The target is a BlaI/MecI/CopY family transcriptional regulator from Caldiarchaeum subterraneum.

Target sequence: MTTAKIKINIGNVTVEIEAPVDKIEEAVKNTIAAIRSTEPTAPTQPQTQTRKPITCKKAVEDLLADGWLQTGRTLAEVVSELERRGFLYDTTAVAHVLLDLVREGKLERVGEPRRYIYLAKKTPATQRLEENSTR

Starting minibinder: GDYYDSYRDVYYEKLDGNYYIEVEDGYEYDDDEDTEYYYFRITGYDKNGNVIFELEDYFSGDVSVEIEILN

Predicted starting complex, target first:
């Protein structure tokens, strides 16, 4: 199988990943998670288990899947909830993930600049579940 | 919003005639939130052009992604 080298520069960090083409996704995911886990901005908590690295987008999608965004939330609230769950991401990264989900039609952004509230957009599947609950 | 400072760089490599890897990095500034973000996106395709995987992430610092085929 063909092997590729991917070079990623993130701020002051440079990493090189060599992997077979069919393992590129796994290799990149693991590398990004490792980079994020070494950021010095959060207090270290005791960890007894293998860390489960996830991307910022996946972490926010988990909030959406959990129904936590059925209530309108500010950027600061989303950042704080992710931190409470053990995930520390740059506020700017979280903001862009939220905006990306708005562009995908999964969230809506309401309000005024610097005071936007992000709210889960109803989907056919979500509407079906809510209808079943209210019946 | 209006993104005056947006840009996108896209690179791809044809691998061994069977796979394509597309790498993309970019920058966007959101006037309304007064925030900027950098991203990368890596997309893998099979020989028929079907997407095998798509991976993306976002950062507050500069990001760039390159790919090179090894011998």
């Amino acid at each position: 199988m063909t092997t590729a080298k991917i070079k990623i520069n993130i701020g002051n960090v440079t990493v090189e990943i060599e992997a077979p083409v069919d393992k590129i996704e796994e290799a990149v995911k693991n590398t990004i998670a490792a980079i994020r886990s070494t950021e010095p901005t959060a207090p270290t908590q005791p960890q007894t288990q293998t860390r489960k690295p996830i991307t910022c987008k996946k972490a926010v999608e988990d909030l959406l899947a959990d129904g936590w965004l059925q209530t309108g939330r500010t950027l600061a609230e989303v950042v704080s909830e992710l931190e409470r769950r053990g995930f520390l991401y740059d506020t700017t990264a979280v903001a862009h993930v939220l905006l990306d989900l708005v562009r995908e039609g999964k969230l809506e952004r309401v309000g005024e600049p610097r005071r936007y509230i992000y709210l889960a957009k109803k989907t056919p599947a979500t509407q079906r579940l809510e209808e079943n609950s209210t019946r | 919003g209006d993104y005056y400072d947006s840009y996108r760089d896209v690179y791809y490599e044809k691998l061994d005639g069977n796979y394509y890897i597309e790498v993309e990095d970019g920058y966007e500034y959101d006037d309304d939130e007064d925030t900027e973000y950098y991203y990368f996106r890596i997309t893998g395709y099979d020989k028929n052009g079907n997407v095998i995987f798509e991976l993306e992430d976002y950062f507050s610092g500069d990001v760039s992604v390159e790919i090179e085929i090894l011998n």

All structures and changes in binding described here are computed predictions rather than measurements.

## Mutant 1: I67L

In binder strand 5, I67 rests against target A4 and I6 and becomes leucine. Predicted binding is about the same, so the starting design remains the running best. Leucine keeps only the I6 contact; a similarly sized aliphatic residue appears to serve equally well.

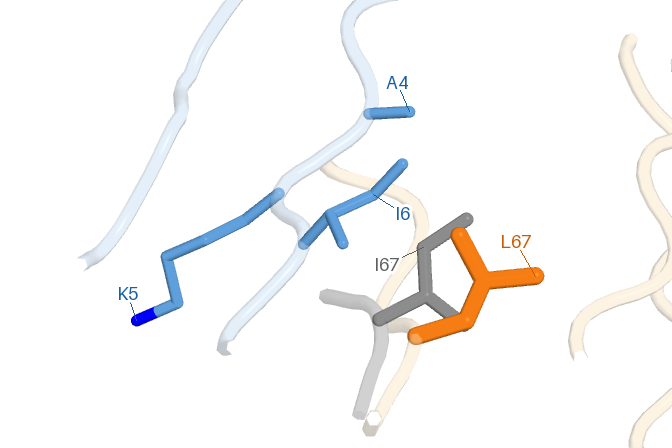
I67L beside target A4, K5 and I6, with the old side chain gray, the new one orange and target residues blue. Here and below, any dashes link polar atoms that lie close in one sampled model; the text counts only contacts that most of the models share.

## Mutant 2: V65K

Lysine replaces V65, a strand 5 residue that grazes target I6, K7 and I8. This is predicted to weaken binding and is dropped. No reliable pose emerges, but a charge beside these isoleucines would probably be costly to bury.

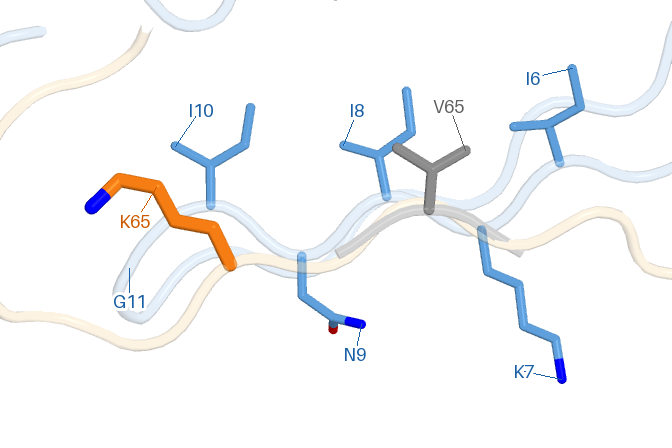
V65K laid onto the earlier pose, near target I6 through G11.

## Mutant 3: D30L

Strand 2 residue D30, just within reach of target L99, becomes leucine. The predicted effect is neutral, and aspartate stays. The binder shifts, setting leucine against target T92 and A95 but giving up contacts with target V21 and I10, so gains and losses may cancel.

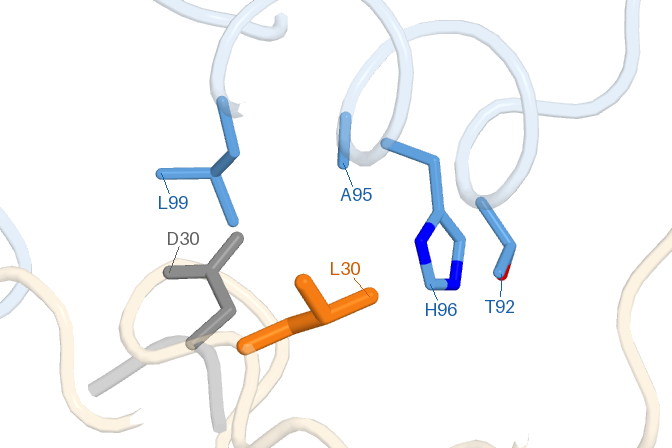
D30L near target T92, A95, H96 and L99, with the old binder laid onto the new pose.

## Mutant 4: V63I

Isoleucine replaces V63, which leans on target I10 from strand 5. The mutant comes out level in the prediction and is set aside. The I10 contact persists, and the extra carbon seems to add little.

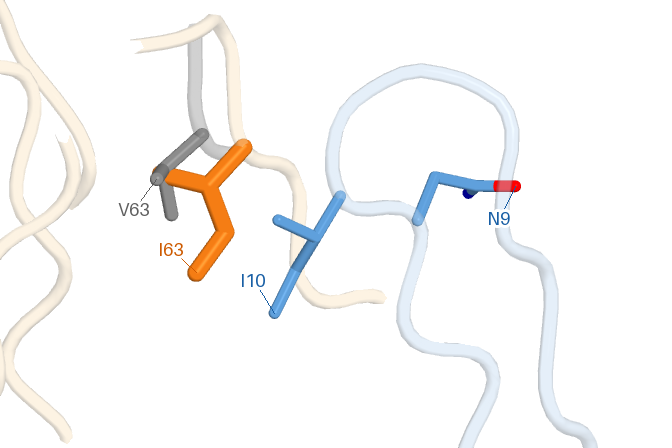
V63I beside target N9 and I10.

## Mutant 5: D16S

Binder loop residue D16, which has no stable target contact, becomes serine. The calculation shows no clear preference, so the running best stands. In a shifted pose, serine hydrogen-bonds to target T2, perhaps merely replacing a bond to water.

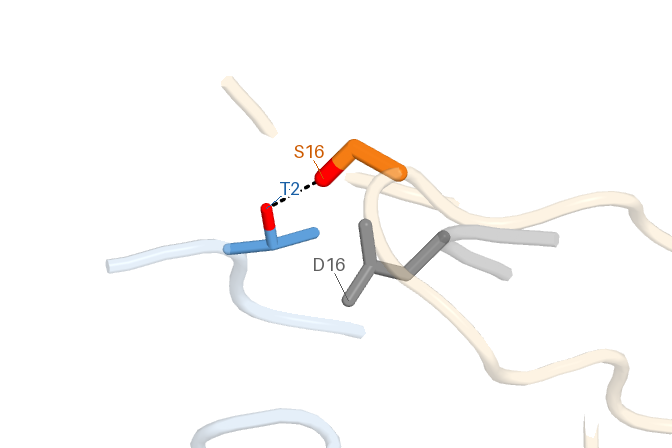
D16S beside target T2.

## Mutant 6: I69V

Late in strand 5, I69 touches target A4 and is shortened to valine. Predicted binding hardly changes, and isoleucine stays. The binder moves and valine only brushes target T2, T3 and A4, suggesting that the original packing contributes little.

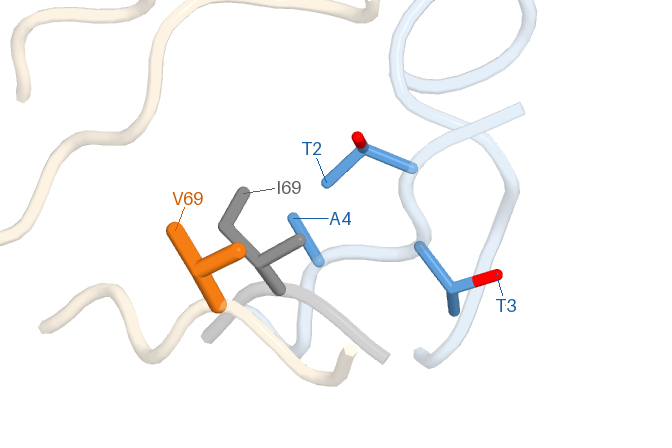
I69V near target T2, T3 and A4, with the old binder laid onto the new pose.

## Mutant 7: I69Y

The same I69, against target A4, now becomes tyrosine. The predicted effect is again neutral, and nothing is carried forward. The ring lies against target T2 instead. With both smaller and larger residues tolerated, this position looks peripheral.

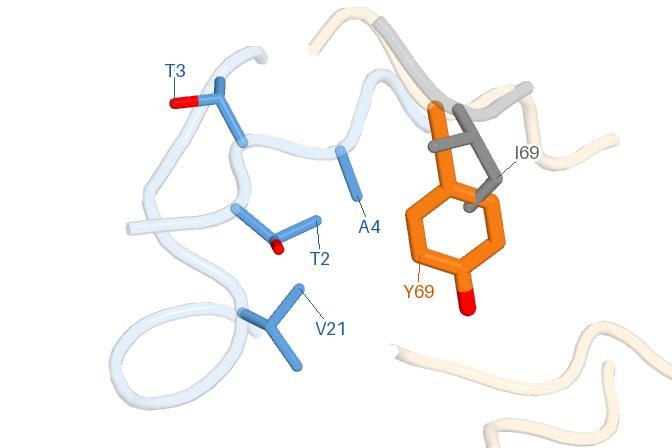
I69Y with target T2, T3, A4 and V21.

## Mutant 8: I42V

Valine replaces I42, which meets target V28 from strand 3. The mutant ties in the prediction and is not kept. Valine makes no lasting target contact, so this piece of packing seems dispensable, perhaps because binder F40 and L55 also cover target V28.

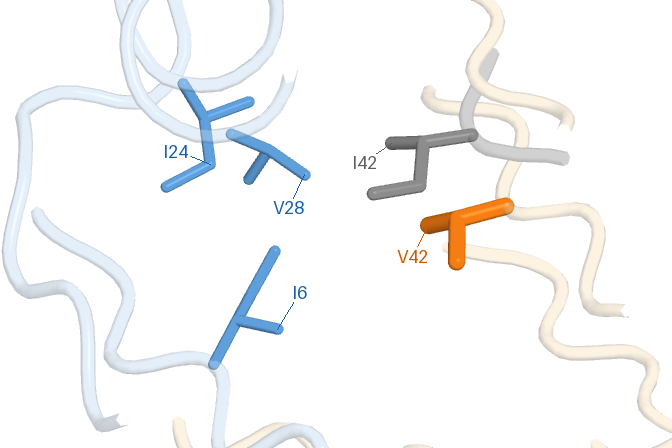
I42V with target I6, I24 and V28.

## Mutant 9: I67W

Binder I67, against target A4 and I6, becomes tryptophan. The replacement is disfavored by the calculation and discarded. The binder cannot be placed with confidence; since leucine is tolerated here, the likely problem is the bulky indole crowding the paired binder and target strands.

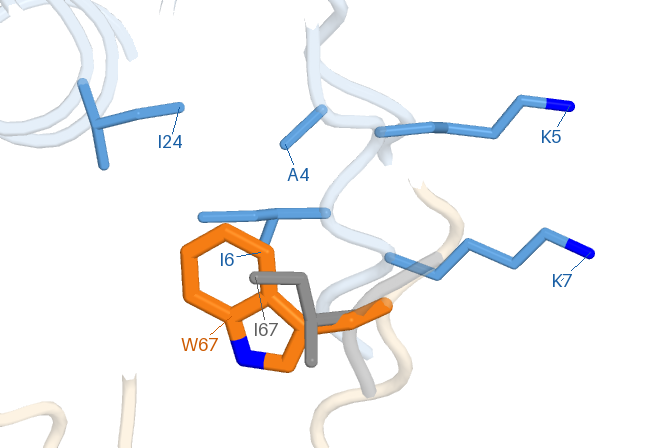
I67W laid onto the earlier pose, near target A4 through K7 and I24.

## Mutant 10: Y58D and D62L

In strand 4, Y58 becomes aspartate, while loop residue D62 becomes leucine. The tyrosine contacts target A93, H96 and V97 and hydrogen-bonds to target D100, and its backbone bonds to target R36. Binder D62 shares a backbone hydrogen bond with target G11.

The pair is predicted to impair binding severely and is dropped. No dependable pose results. Trading a well-packed ring for a negative charge near target D100 is a plausible cause, though neither replacement is tested alone.

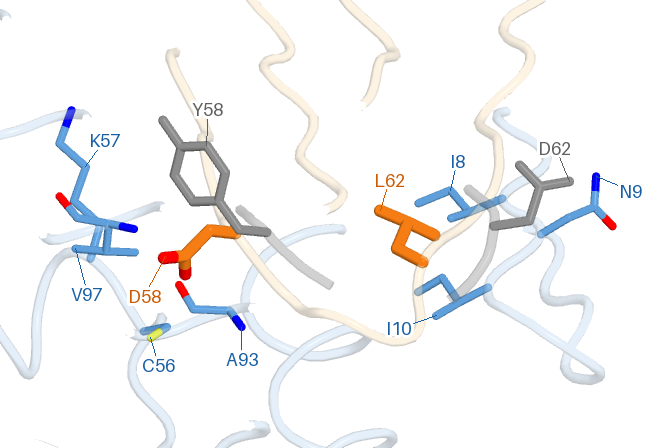
Y58D and D62L laid onto the earlier pose, with target residues including I10, K57, A93 and V97.

## Mutant 11: D30N and L55K

Asparagine replaces binder D30, which skims target L99, and lysine replaces L55, which sits against target V28 and K29 from strand 4. The mutant comes out behind in the prediction and is discarded. Its pose is uncertain. Lysine may spoil hydrophobic packing and repel target K29, but a contribution from D30N cannot be excluded.

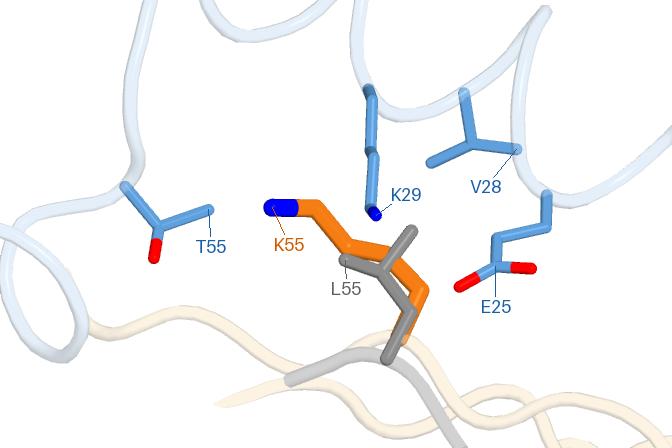
L55K laid onto the earlier pose, near target E25, V28, K29 and T55.

## Mutant 12: E33L and T35M

Binder loop residue E33, hydrogen-bonded to target Y118, becomes leucine. In strand 3, T35, which lightly touches target T92 and A95, becomes methionine. Together they are predicted to strengthen binding, and both enter the running best.

Leucine settles against target A95, H96 and L99, and methionine against target L75, T92 and A95. Neighboring binder D32 and D34 gain hydrogen bonds to target R109 and R114, respectively. Hydrophobic side chains probably cover this largely nonpolar helical surface better, although their separate contributions are unknown.

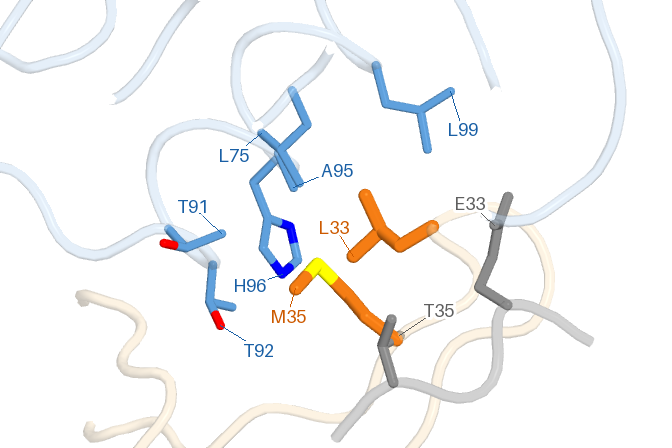
E33L and T35M with target L75, T91, T92, A95, H96 and L99, the old binder laid onto the new pose.

## Mutant 13: F40P

Proline replaces F40, whose ring extends from strand 3 onto target V28 and I32. The predicted effect is strongly negative, so phenylalanine stays. No trustworthy pose is found. Proline removes both the aromatic ring and a backbone hydrogen-bond donor, so it may damage the binder's sheet as well as the interface.

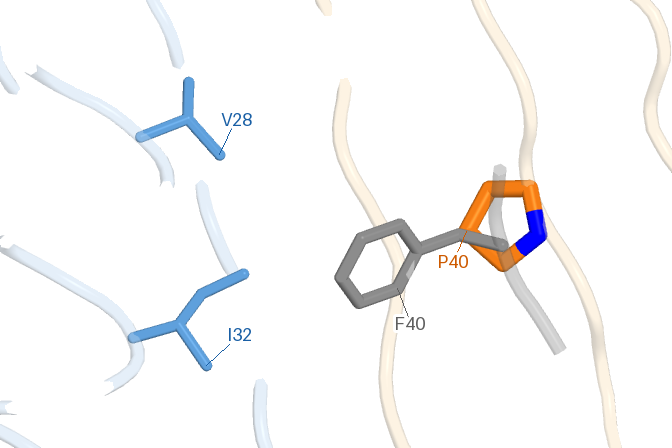
F40P beside target V28 and I32.

## Mutant 14: S64L

Strand 5 residue S64, paired through its backbone with target N9, becomes leucine. This is predicted to impair binding and is not kept. The backbone bond survives, but leucine adds no packing, and contacts elsewhere with target H96 and P113 disappear. The local contacts do not explain the result.

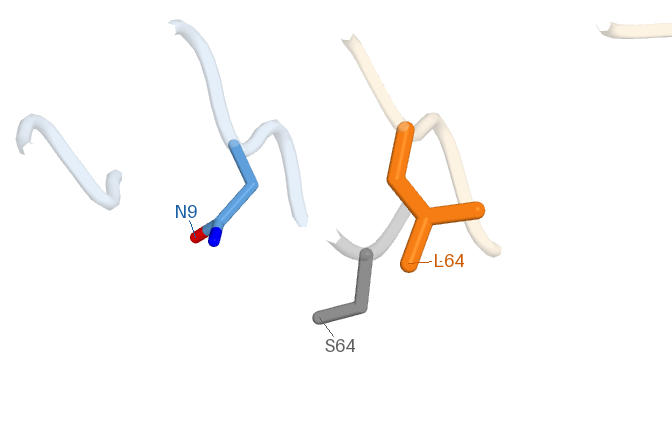
S64L beside target N9.

## Mutant 15: L33H and I67F

Histidine replaces binder L33, which covers target A95, H96 and L99, and phenylalanine replaces binder I67, now against target I6 and I24. The calculation disfavors the pair, leaving the running best unchanged.

Phenylalanine meets target A4 and I6, but histidine finds no steady partner, and the neighboring hydrogen bonds to target R109 and R114 are lost. A loosened loop may be responsible, though crowding at binder position 67 is also possible.

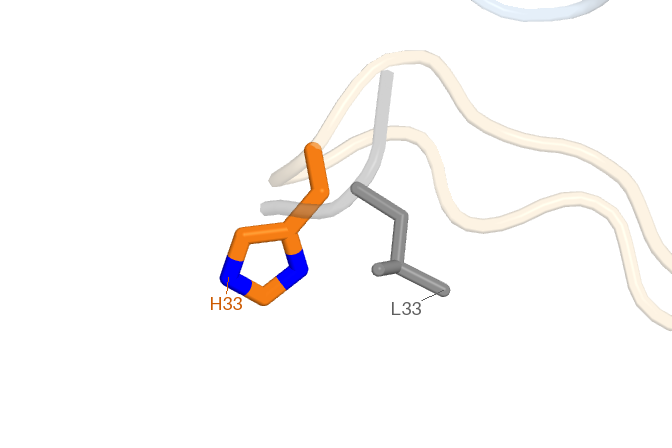
L33H, with the old binder laid onto the new pose and no target residue close enough to draw.

## Mutant 16: L15N

Binder loop residue L15, in contact with target V21, becomes asparagine. The mutant comes out ahead in the prediction and becomes the running best. Asparagine itself has no stable target contact, but binder K14 gains a salt bridge to target D22, while binder Y12 and V65 reach target T2 and I8, respectively. The benefit seems indirect, perhaps through a changed loop conformation.

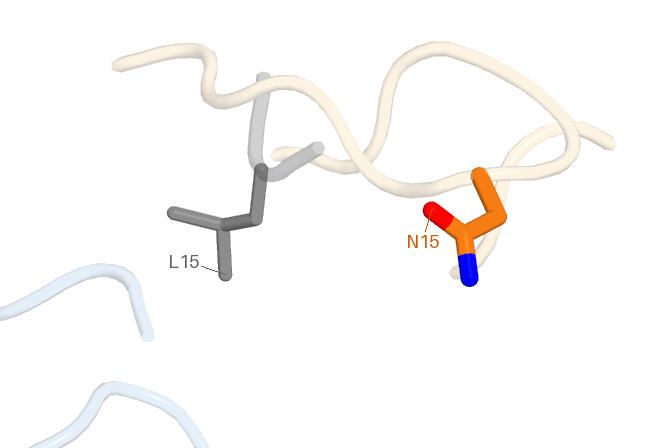
L15N, with the old binder laid onto the new pose and no target residue near enough to show.

## Mutant 17: Y37F

In strand 3, Y37 lies against target T92 and H96 and loses its hydroxyl to become phenylalanine. The replacement is predicted to weaken binding, so tyrosine stays. The ring no longer holds a target contact, and binder L33 loses touch with target A95. The hydroxyl may help seat the ring beside its polar neighbors.

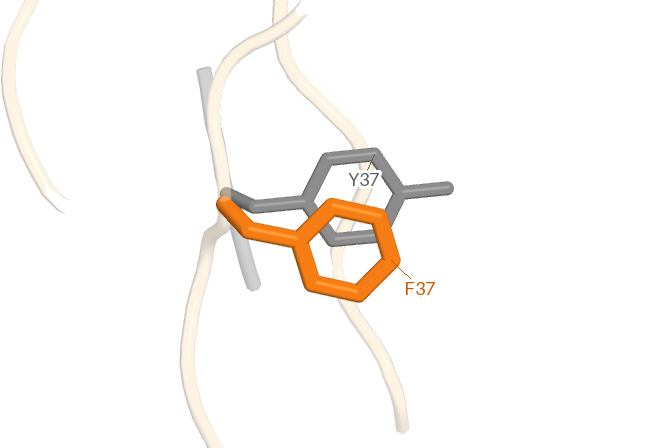
Y37F, with the old binder laid onto the new pose and no target residue within drawing range.

## Mutant 18: G61K

Lysine replaces G61, a binder loop residue in marginal contact with target D90. The predicted effect is positive, and lysine is carried forward. It rests against target G11 and forms a salt bridge with target E39, while binder Y3 and Y29 gain hydrogen bonds to target R114. The new charge pair, impossible for glycine, is a likely contributor.

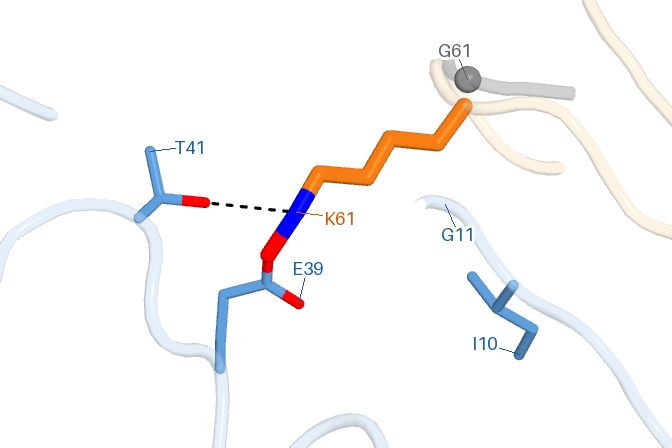
G61K near target I10, G11, E39 and T41, with the old binder laid onto the new pose.

## The overall best

The best design carries L15N, E33L, T35M and G61K, and comes out far ahead of the start in the prediction, with a confidently modelled interface.

Final sequence: GDYYDSYRDVYYEKNDGNYYIEVEDGYEYDDDLDMEYYYFRITGYDKNGNVIFELEDYFSKDVSVEIEILN

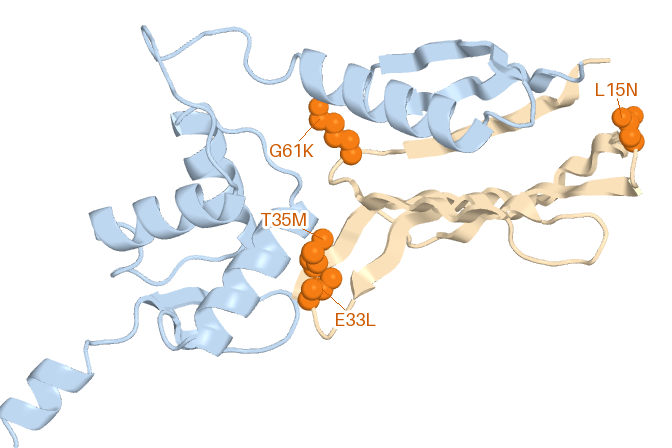
The final complex, with the target pale blue, the binder pale orange and side chains that differ from the start as orange spheres.

## What this target wants

The predictions favor a binder strand paired with the target's N-terminal strand. Binder D62, S64, E66, E68 and L70 make backbone hydrogen bonds to target G11, N9, K7, K5 and T3, while medium-sized aliphatic residues at binder 65 and 67 meet target I8 and I6. Alongside, hydrophobic binder F40, F53, L55 and F59 cover the target helix from I24 to R36.

Near target T92, A95 and H96, the calculation favors binder L33 and M35 as a pair, with Y58 retained. It also prefers tyrosine to phenylalanine at binder 37, although that residue has no steady contact in the final model. Binder K14, D57 and K61 complement the charges of target D22, R36 and E39, and asparagine is preferred to leucine at binder 15.

Replacements disfavored in the binder are proline at 40, leucine at 64, lysine at 65 and tryptophan at 67. Polar or charged replacements at 33, 55 and 58 are also suspect, though each is tested only alongside another change. The single replacements tried at 16, 30, 42, 63 and 69 leave predicted binding about the same, even when they add a contact.